# Nanobody substitutions at the surface of an MmcB-related protein

The target is a Rhodobacterales protein related to the DNA repair protein MmcB, possibly a single domain of it.

Target sequence: MTLDLQPGQKLARGVSRHLLAHGFVSVEEFVPTRGLRVDVMGLGPKGELWVIECKSSRADYLTDSKWQGYLDWCDRFFWAVDTDFPTDLLPEETGLIIADAYDAEIIRMAPEDKLAPARRKKMIQKFATDTARRLQALRDPRI

Starting nanobody: DVQLQASGGGSVQAGGSLRLSCVASQNLDIFRIVGWYRQVPGSQRERVALIFGTRPFYAGSVEGRFTISRDNAKNSIYLQMNNLKPEDSAVYYCRARSGGSYWGQGTQVTVSS

Predicted starting complex, target first:
């Protein structure tokens, strides 16, 4: 349920549902490298790696000075925002997704800048081990 | 299942107007996203306009000339197309989405110079 989710978490949920319907699996709060955390990392059926950053307000976007670093860790980069967000703020050379807690739609496809093969392999392995660890924690919580 | 019936296409001269209509077989308000797409032979289907919730989004090539609307009471989605250009010639498809997508059968728009 979305009742206790923060605005950015609601966006991430809608994005994840949209991605799943199109064959992408995803994980929230993914860490591609020490010191970076992305809101959503999507993994496509051909090994595509997409980073989606969720912004809930103008202030949220304007105070983010780290987002360019995410470009080195994905094939495509997207912003996810709600229907009220001032989308003109967002750089045109990035992808754009409109979302709410229940669904999403890609409005602008991000340009593709393919990861080097070694980095792709590392990110897919990290995605797999991270999601497996999270699944284990859900099935066997330490109480 | 939901069925969408598109209509309103036809031939017009450049500068003219057409209004496309798309009628849904059930209550349209369950669809969070409705839209119009177009396709010319040999190309991929492209987004023309959509409404997400209450906010419309347009392709840059049609902004200012086309207006999308929905009328939930009539289970209908509309596309008002003004100042038509030959490059607007295509088959236009309506779409409604809530989880899955449903598509209309298409309606041909032909704009002659």

The site on the target comprises strand residues Ile98, Ala99, Asp100, Asp103, Ala104, Glu105 and Ile107, loop residues Thr83, Asp84 and Phe85, and helical residues His18 and Thr87. Below, target residues are labeled as such, and all others belong to the nanobody, which is numbered sequentially. All structures and outcomes come from computational prediction and assessment of the interface, not from measurement. Each round alters the working design, the best so far.

## 1. Arg55 to Asp

Arg55, in CDR2, rests against target Thr83 and hydrogen-bonds to the backbone of target Thr83 and Phe85. The substitution is computed to be unfavorable. Asp55 still touches and hydrogen-bonds to target Thr83, but gives up the backbone bonds and lies near target Asp84, which probably repels it.

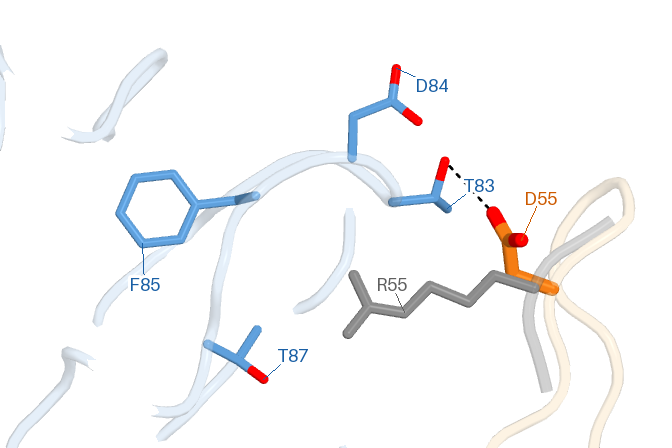
Arg55 to Asp beside target Thr83, Asp84 and Phe85, with the old side chain gray, the new one orange and target residues blue. Each close-up shows one of several predicted models, with close polar atoms joined by dashes; some don't hold up in repeat predictions, and the text doesn't count them.

## 2. Phe52 to Met, Arg55 to Val, Arg97 to Val

Phe52, in CDR2, lies across target Thr83, Ile98, Ala99, Asp100, Ala104 and Glu105, while Arg55 holds the target loop. Arg97, in CDR3, forms salt bridges with target Asp103 and Glu105, and hydrogen-bonds to target His18 and the target Ala104 backbone.

The combination is predicted to be very harmful. No reliable pose emerges. Losing a ring and both charges is a plausible cause, but their effects cannot be separated.

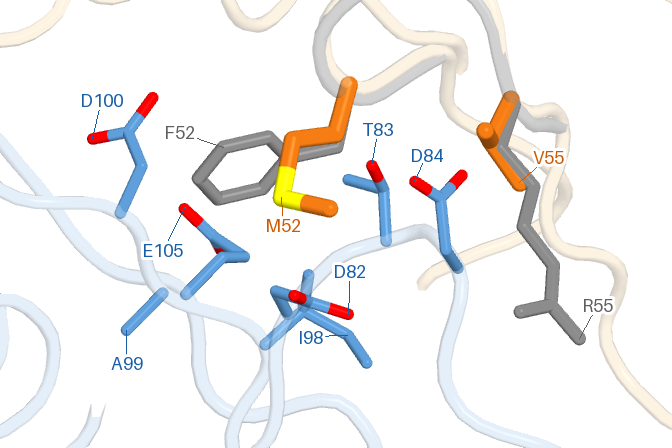
Phe52 to Met and Arg55 to Val, overlaid on the earlier pose near target Thr83, Ile98 and Asp100.

## 3. Phe52 to Ile

Here only Phe52, which spans the target strands and reaches the loop, changes. Isoleucine is computed to be highly unfavorable. The nanobody cannot be placed with confidence, suggesting that a branched hydrophobic side chain is no substitute for a flat ring here.

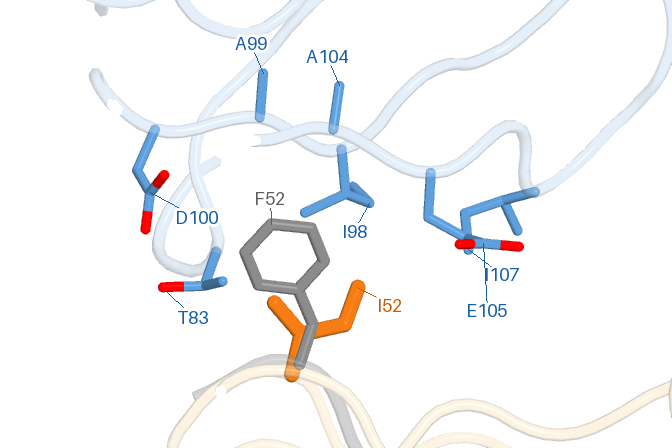
Phe52 to Ile, overlaid on the earlier pose near target Ile98, Ala99 and Glu105.

## 4. Phe57 to Trp

Phe57, in CDR2, covers target Ile98 and Ile107. Tryptophan is predicted to be harmful. It keeps both contacts, and framework Arg47 gains a salt bridge to target Glu105. However, Leu50 leaves target Ile107 and Arg55 loses its bond to the target Thr83 backbone, so the larger ring may displace its neighbors.

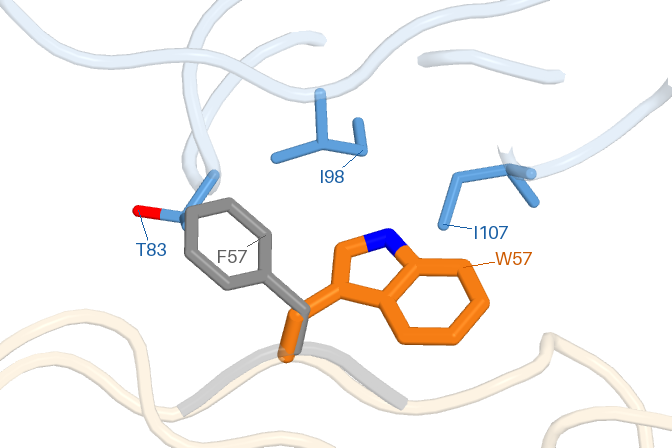
Phe57 to Trp near target Ile98 and Ile107, with the earlier binder overlaid on the new pose.

## 5. Leu50 to Ile

Leu50, in CDR2, sits against target Glu105 and Ile107. Its isomer is predicted to be harmless, but offers no gain and is not kept. Ile50 touches only target Glu105, and Arg97 loses its bond to target His18. New packing of Ile33 against target Asp103, and of Arg47 against target Ile107, may compensate.

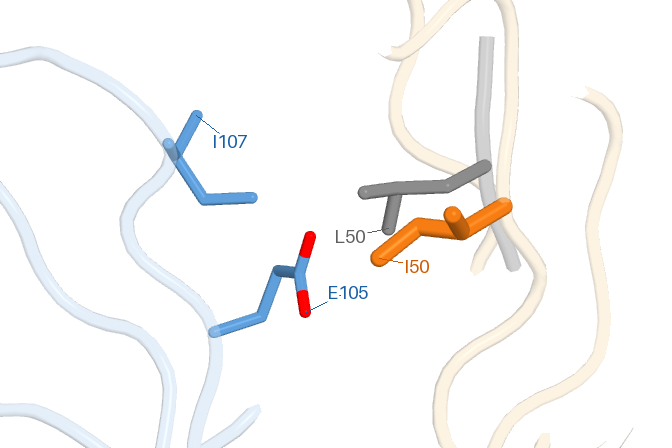
Leu50 to Ile beside target Glu105 and Ile107.

## 6. Arg97 to Lys

Arg97 engages target His18, Asp103, Ala104 and Glu105. The substitution is computed to be favorable, and Lys97 enters the working design. Lysine makes the same salt bridges and hydrogen bonds, so these do not explain the gain. Its compact charged tip may fit this acidic patch better.

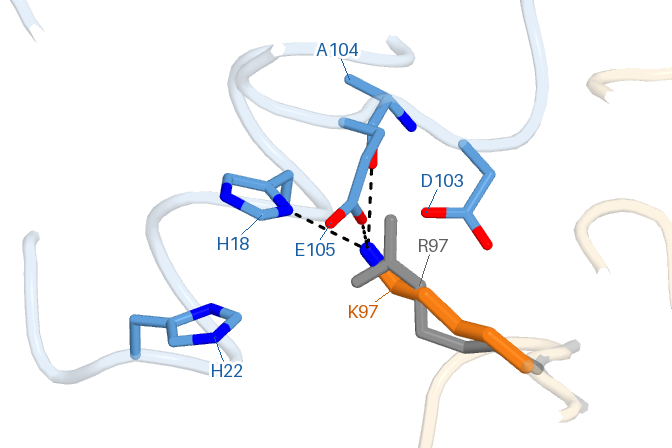
Arg97 to Lys among target His18, Asp103, Ala104 and Glu105.

## 7. Phe57 to Tyr

In the working design, Phe57 touches target Thr83 and Ile98. Tyrosine is predicted to be helpful and is carried forward. Its ring lies against target Ile98 and Ile107, with no hydrogen bond to the target, so the benefit may come from better seating on the hydrophobic pair.

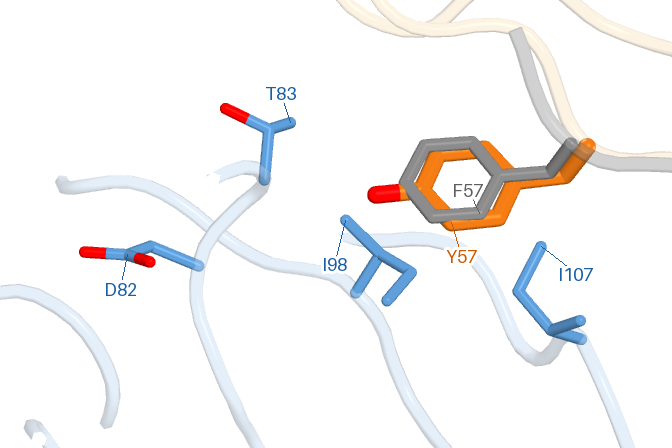
Phe57 to Tyr near target Thr83, Ile98 and Ile107.

## 8. Asp29 to Ala, Phe52 to Tyr, Ser98 to Ala

Asp29, in CDR1, has no stable partner, Phe52 covers the target strands, and Ser98, in CDR3, grazes target Asp103. Together the substitutions are computed to be neutral, and the working design stands. Neither alanine makes a lasting contact. Tyr52 adds hydrogen bonds to target Asp100 and to the backbone of target Asp100 and Asp103, without a net benefit.

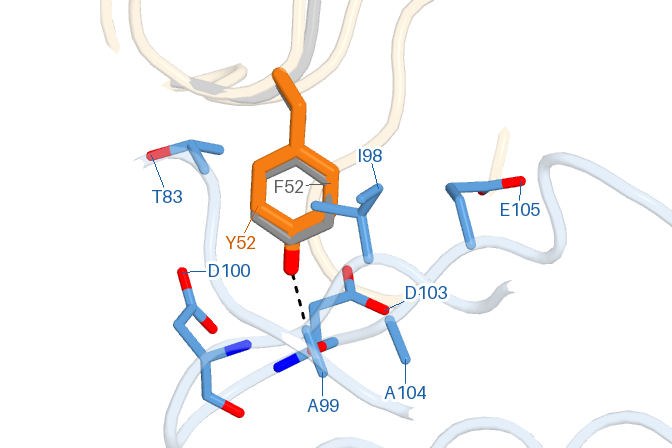
Phe52 to Tyr near target Ile98, Asp100 and Asp103.

## 9. Leu50 to Tyr, Phe52 to Ser, Arg95 to Thr

All three original residues meet target Glu105, Leu50 and Phe52 by packing and Arg95, in CDR3, by a salt bridge. This set is predicted to be severely harmful, and gives no dependable pose. Loss of the ring at position 52 could suffice, as in round 3, although the other substitutions may contribute.

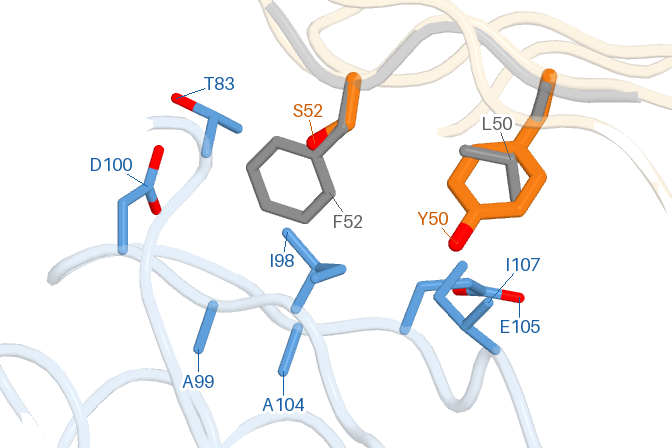
Phe52 to Ser and Leu50 to Tyr, overlaid on the earlier pose near target Ile98, Glu105 and Ile107.

## 10. Phe52 to Tyr

Phe52, whose broad footprint includes target Asp100 and Asp103, now changes alone. The effect is computed to be neutral, so phenylalanine stays. Tyr52 forms the hydrogen bonds seen in round 8. In this background, they may only repay the cost of removing the hydroxyl from water.

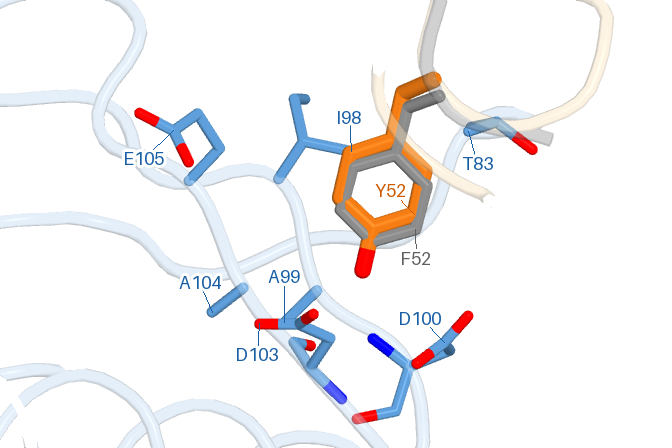
Phe52 to Tyr beside target Asp100, Asp103 and Ala104.

## 11. Phe52 to Tyr, Tyr57 to Phe, Ser98 to Ala

Phe52 spans the target strands, Tyr57 covers target Ile98 and Ile107, and Ser98 brushes target Asp103. The combination is predicted to be helpful, and all three substitutions join the working design.

Tyr52 again bonds to target Asp100 and Asp103, while Phe57 and Ala98 keep their predecessors' contacts. Arg55 gains hydrogen bonds to target Thr87 and the target Phe85 backbone. Since Tyr52 alone is neutral and Tyr57 is favorable alongside Phe52, the positions may depend on each other, and no single substitution can be credited.

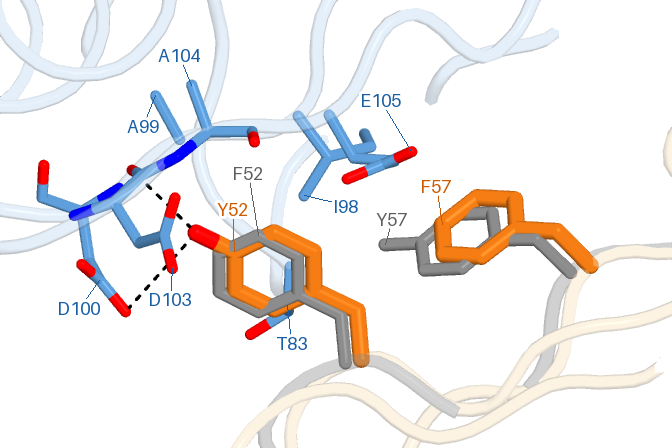
Phe52 to Tyr and Tyr57 to Phe near target Thr83, Ile98, Asp100 and Asp103.

## 12. Phe57 to Val

Phe57 bridges target Ile98 and Ile107. Valine is computed to be strongly unfavorable. It reaches only target Ile107, while Ile33 leaves target Asp103 and Tyr52 loses its bond to the target Asp100 side chain. The short side chain probably leaves the hydrophobic patch underfilled.

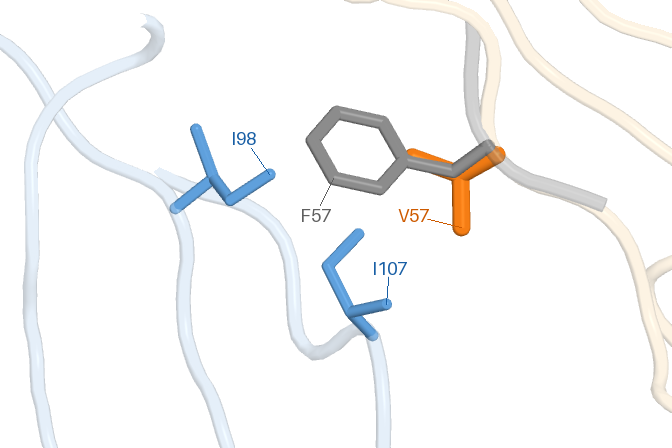
Phe57 to Val beside target Ile98 and Ile107.

## 13. Ile33 to Tyr, Leu50 to His, Arg55 to Lys

Ile33, in CDR1, touches target Asp103, Leu50 meets target Glu105 and Ile107, and Arg55 bonds to target Thr83, Phe85 and Thr87. Replacing all three is predicted to be very harmful. The pose is too uncertain to interpret. Crowding, added polarity and loss of arginine's multiple hydrogen-bond donors are all possible causes.

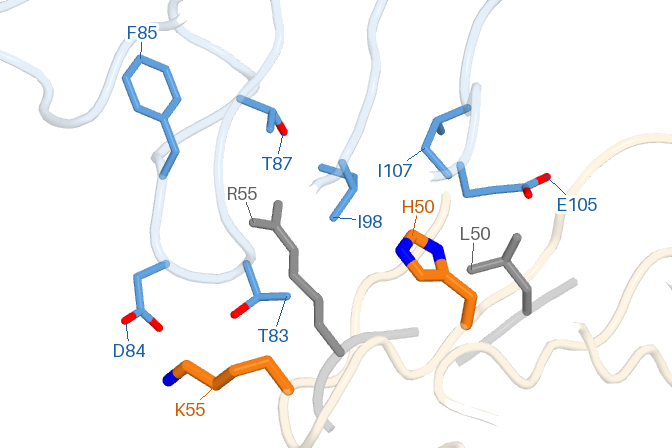
Arg55 to Lys and Leu50 to His with target Thr83, Phe85, Thr87, Glu105 and Ile107.

## 14. Leu50 to Ser

Leu50 leans on target Glu105 and Ile107. A serine here is computed to be unfavorable. It only skims both residues, which suggests that the position needs more nonpolar bulk.

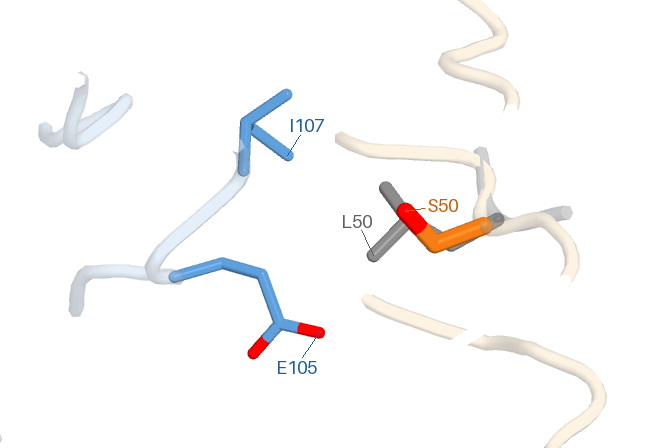
Leu50 to Ser beside target Glu105 and Ile107.

## 15. Arg32 to Ser

Arg32, in CDR1, forms a salt bridge with target Asp100. Its replacement is predicted to be harmless, though the working design keeps arginine. Ser32 has no persistent contact, so the bridge appears dispensable, perhaps because Tyr52 also bonds to that aspartate.

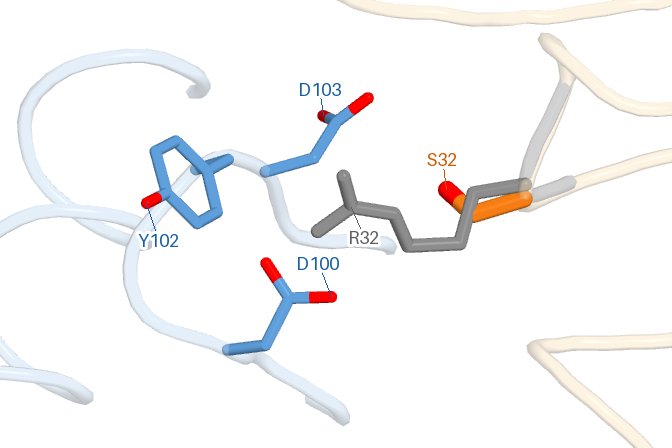
Arg32 to Ser near target Asp100, Tyr102 and Asp103.

## 16. Asp29 to Ser, Tyr52 to Phe, Ala98 to Val

Asp29 lacks a regular partner, Tyr52 hydrogen-bonds to target Asp100 and Asp103, and Ala98 lightly touches the latter. The set is computed to be highly unfavorable. Phe52 keeps the packing but loses the hydrogen bonds, while contacts at positions 29 and 98 are unchanged. The hydroxyl may matter in this background, but an effect of Ser29 or the bulkier Val98 cannot be excluded.

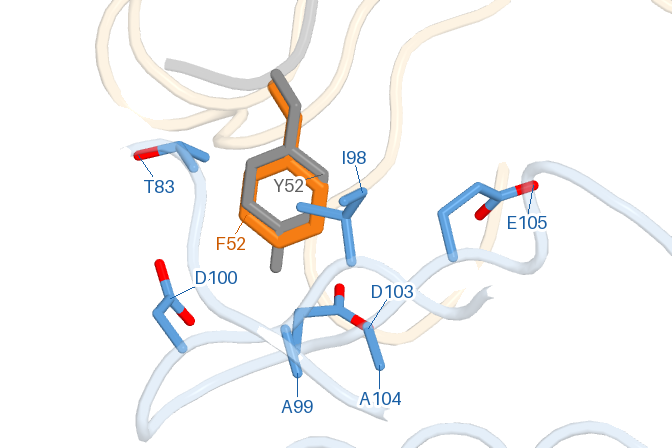
Tyr52 to Phe near target Ile98, Asp100 and Asp103.

## 17. Leu50 to Tyr

Leu50 again starts against target Glu105 and Ile107. Tyrosine is predicted to be harmful. It contacts only target Ile107, the backbone bond made by Arg47 moves from target Ile107 to target Ile106, and Arg55 releases target Phe85 and Thr87. The ring probably nudges the interface out of alignment.

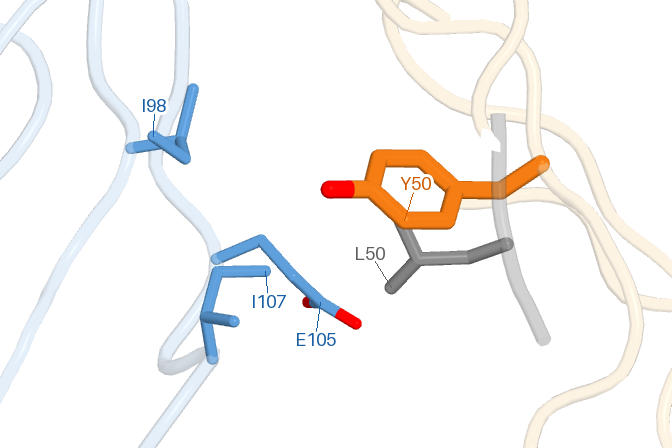
Leu50 to Tyr near target Ile98, Glu105 and Ile107.

## The final design and what the predictions favor

The best design comes from round 11 and carries Phe52 to Tyr, Arg97 to Lys and Ser98 to Ala. It is computed to be far more favorable than the start, with a confidently predicted interface.

Final nanobody: DVQLQASGGGSVQAGGSLRLSCVASQNLDIFRIVGWYRQVPGSQRERVALIYGTRPFYAGSVEGRFTISRDNAKNSIYLQMNNLKPEDSAVYYCRAKAGGSYWGQGTQVTVSS

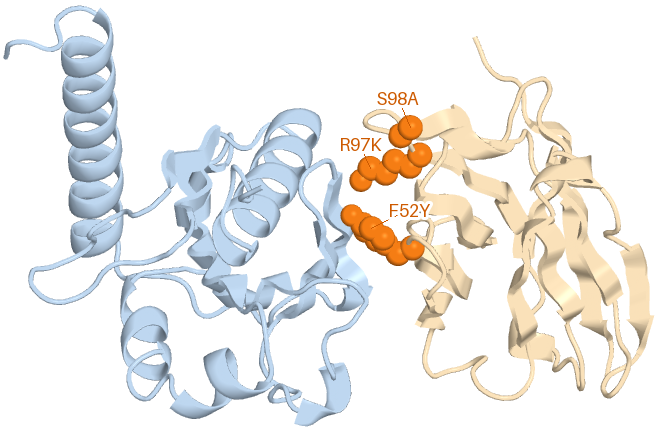
The final complex, with the target pale blue, the binder pale orange and side chains that differ from the start as orange spheres.

The predictions favor an aromatic CDR2 core flanked by positive charges. Position 52 needs a flat ring across the target strands, and position 57 a single ring over target Ile98 and Ile107. The best pairing seen is Tyr52 with Phe57, alongside Ala98. Position 50 suits a medium aliphatic side chain, leucine or isoleucine.

Around this core, Arg55 supplies hydrogen bonds to the target loop, and lysine is preferred at position 97, between target Asp103 and Glu105. Tyr37 and Arg95 also engage target Glu105, Arg47 bonds to the target Ile107 backbone, and Gly99 to target Asp103, although none is tested alone. The Arg32 salt bridge appears optional.

The predictions disfavor a nonaromatic residue at position 52, an acid at position 55 near target Asp84, and side chains much smaller or larger than those at positions 50 and 57.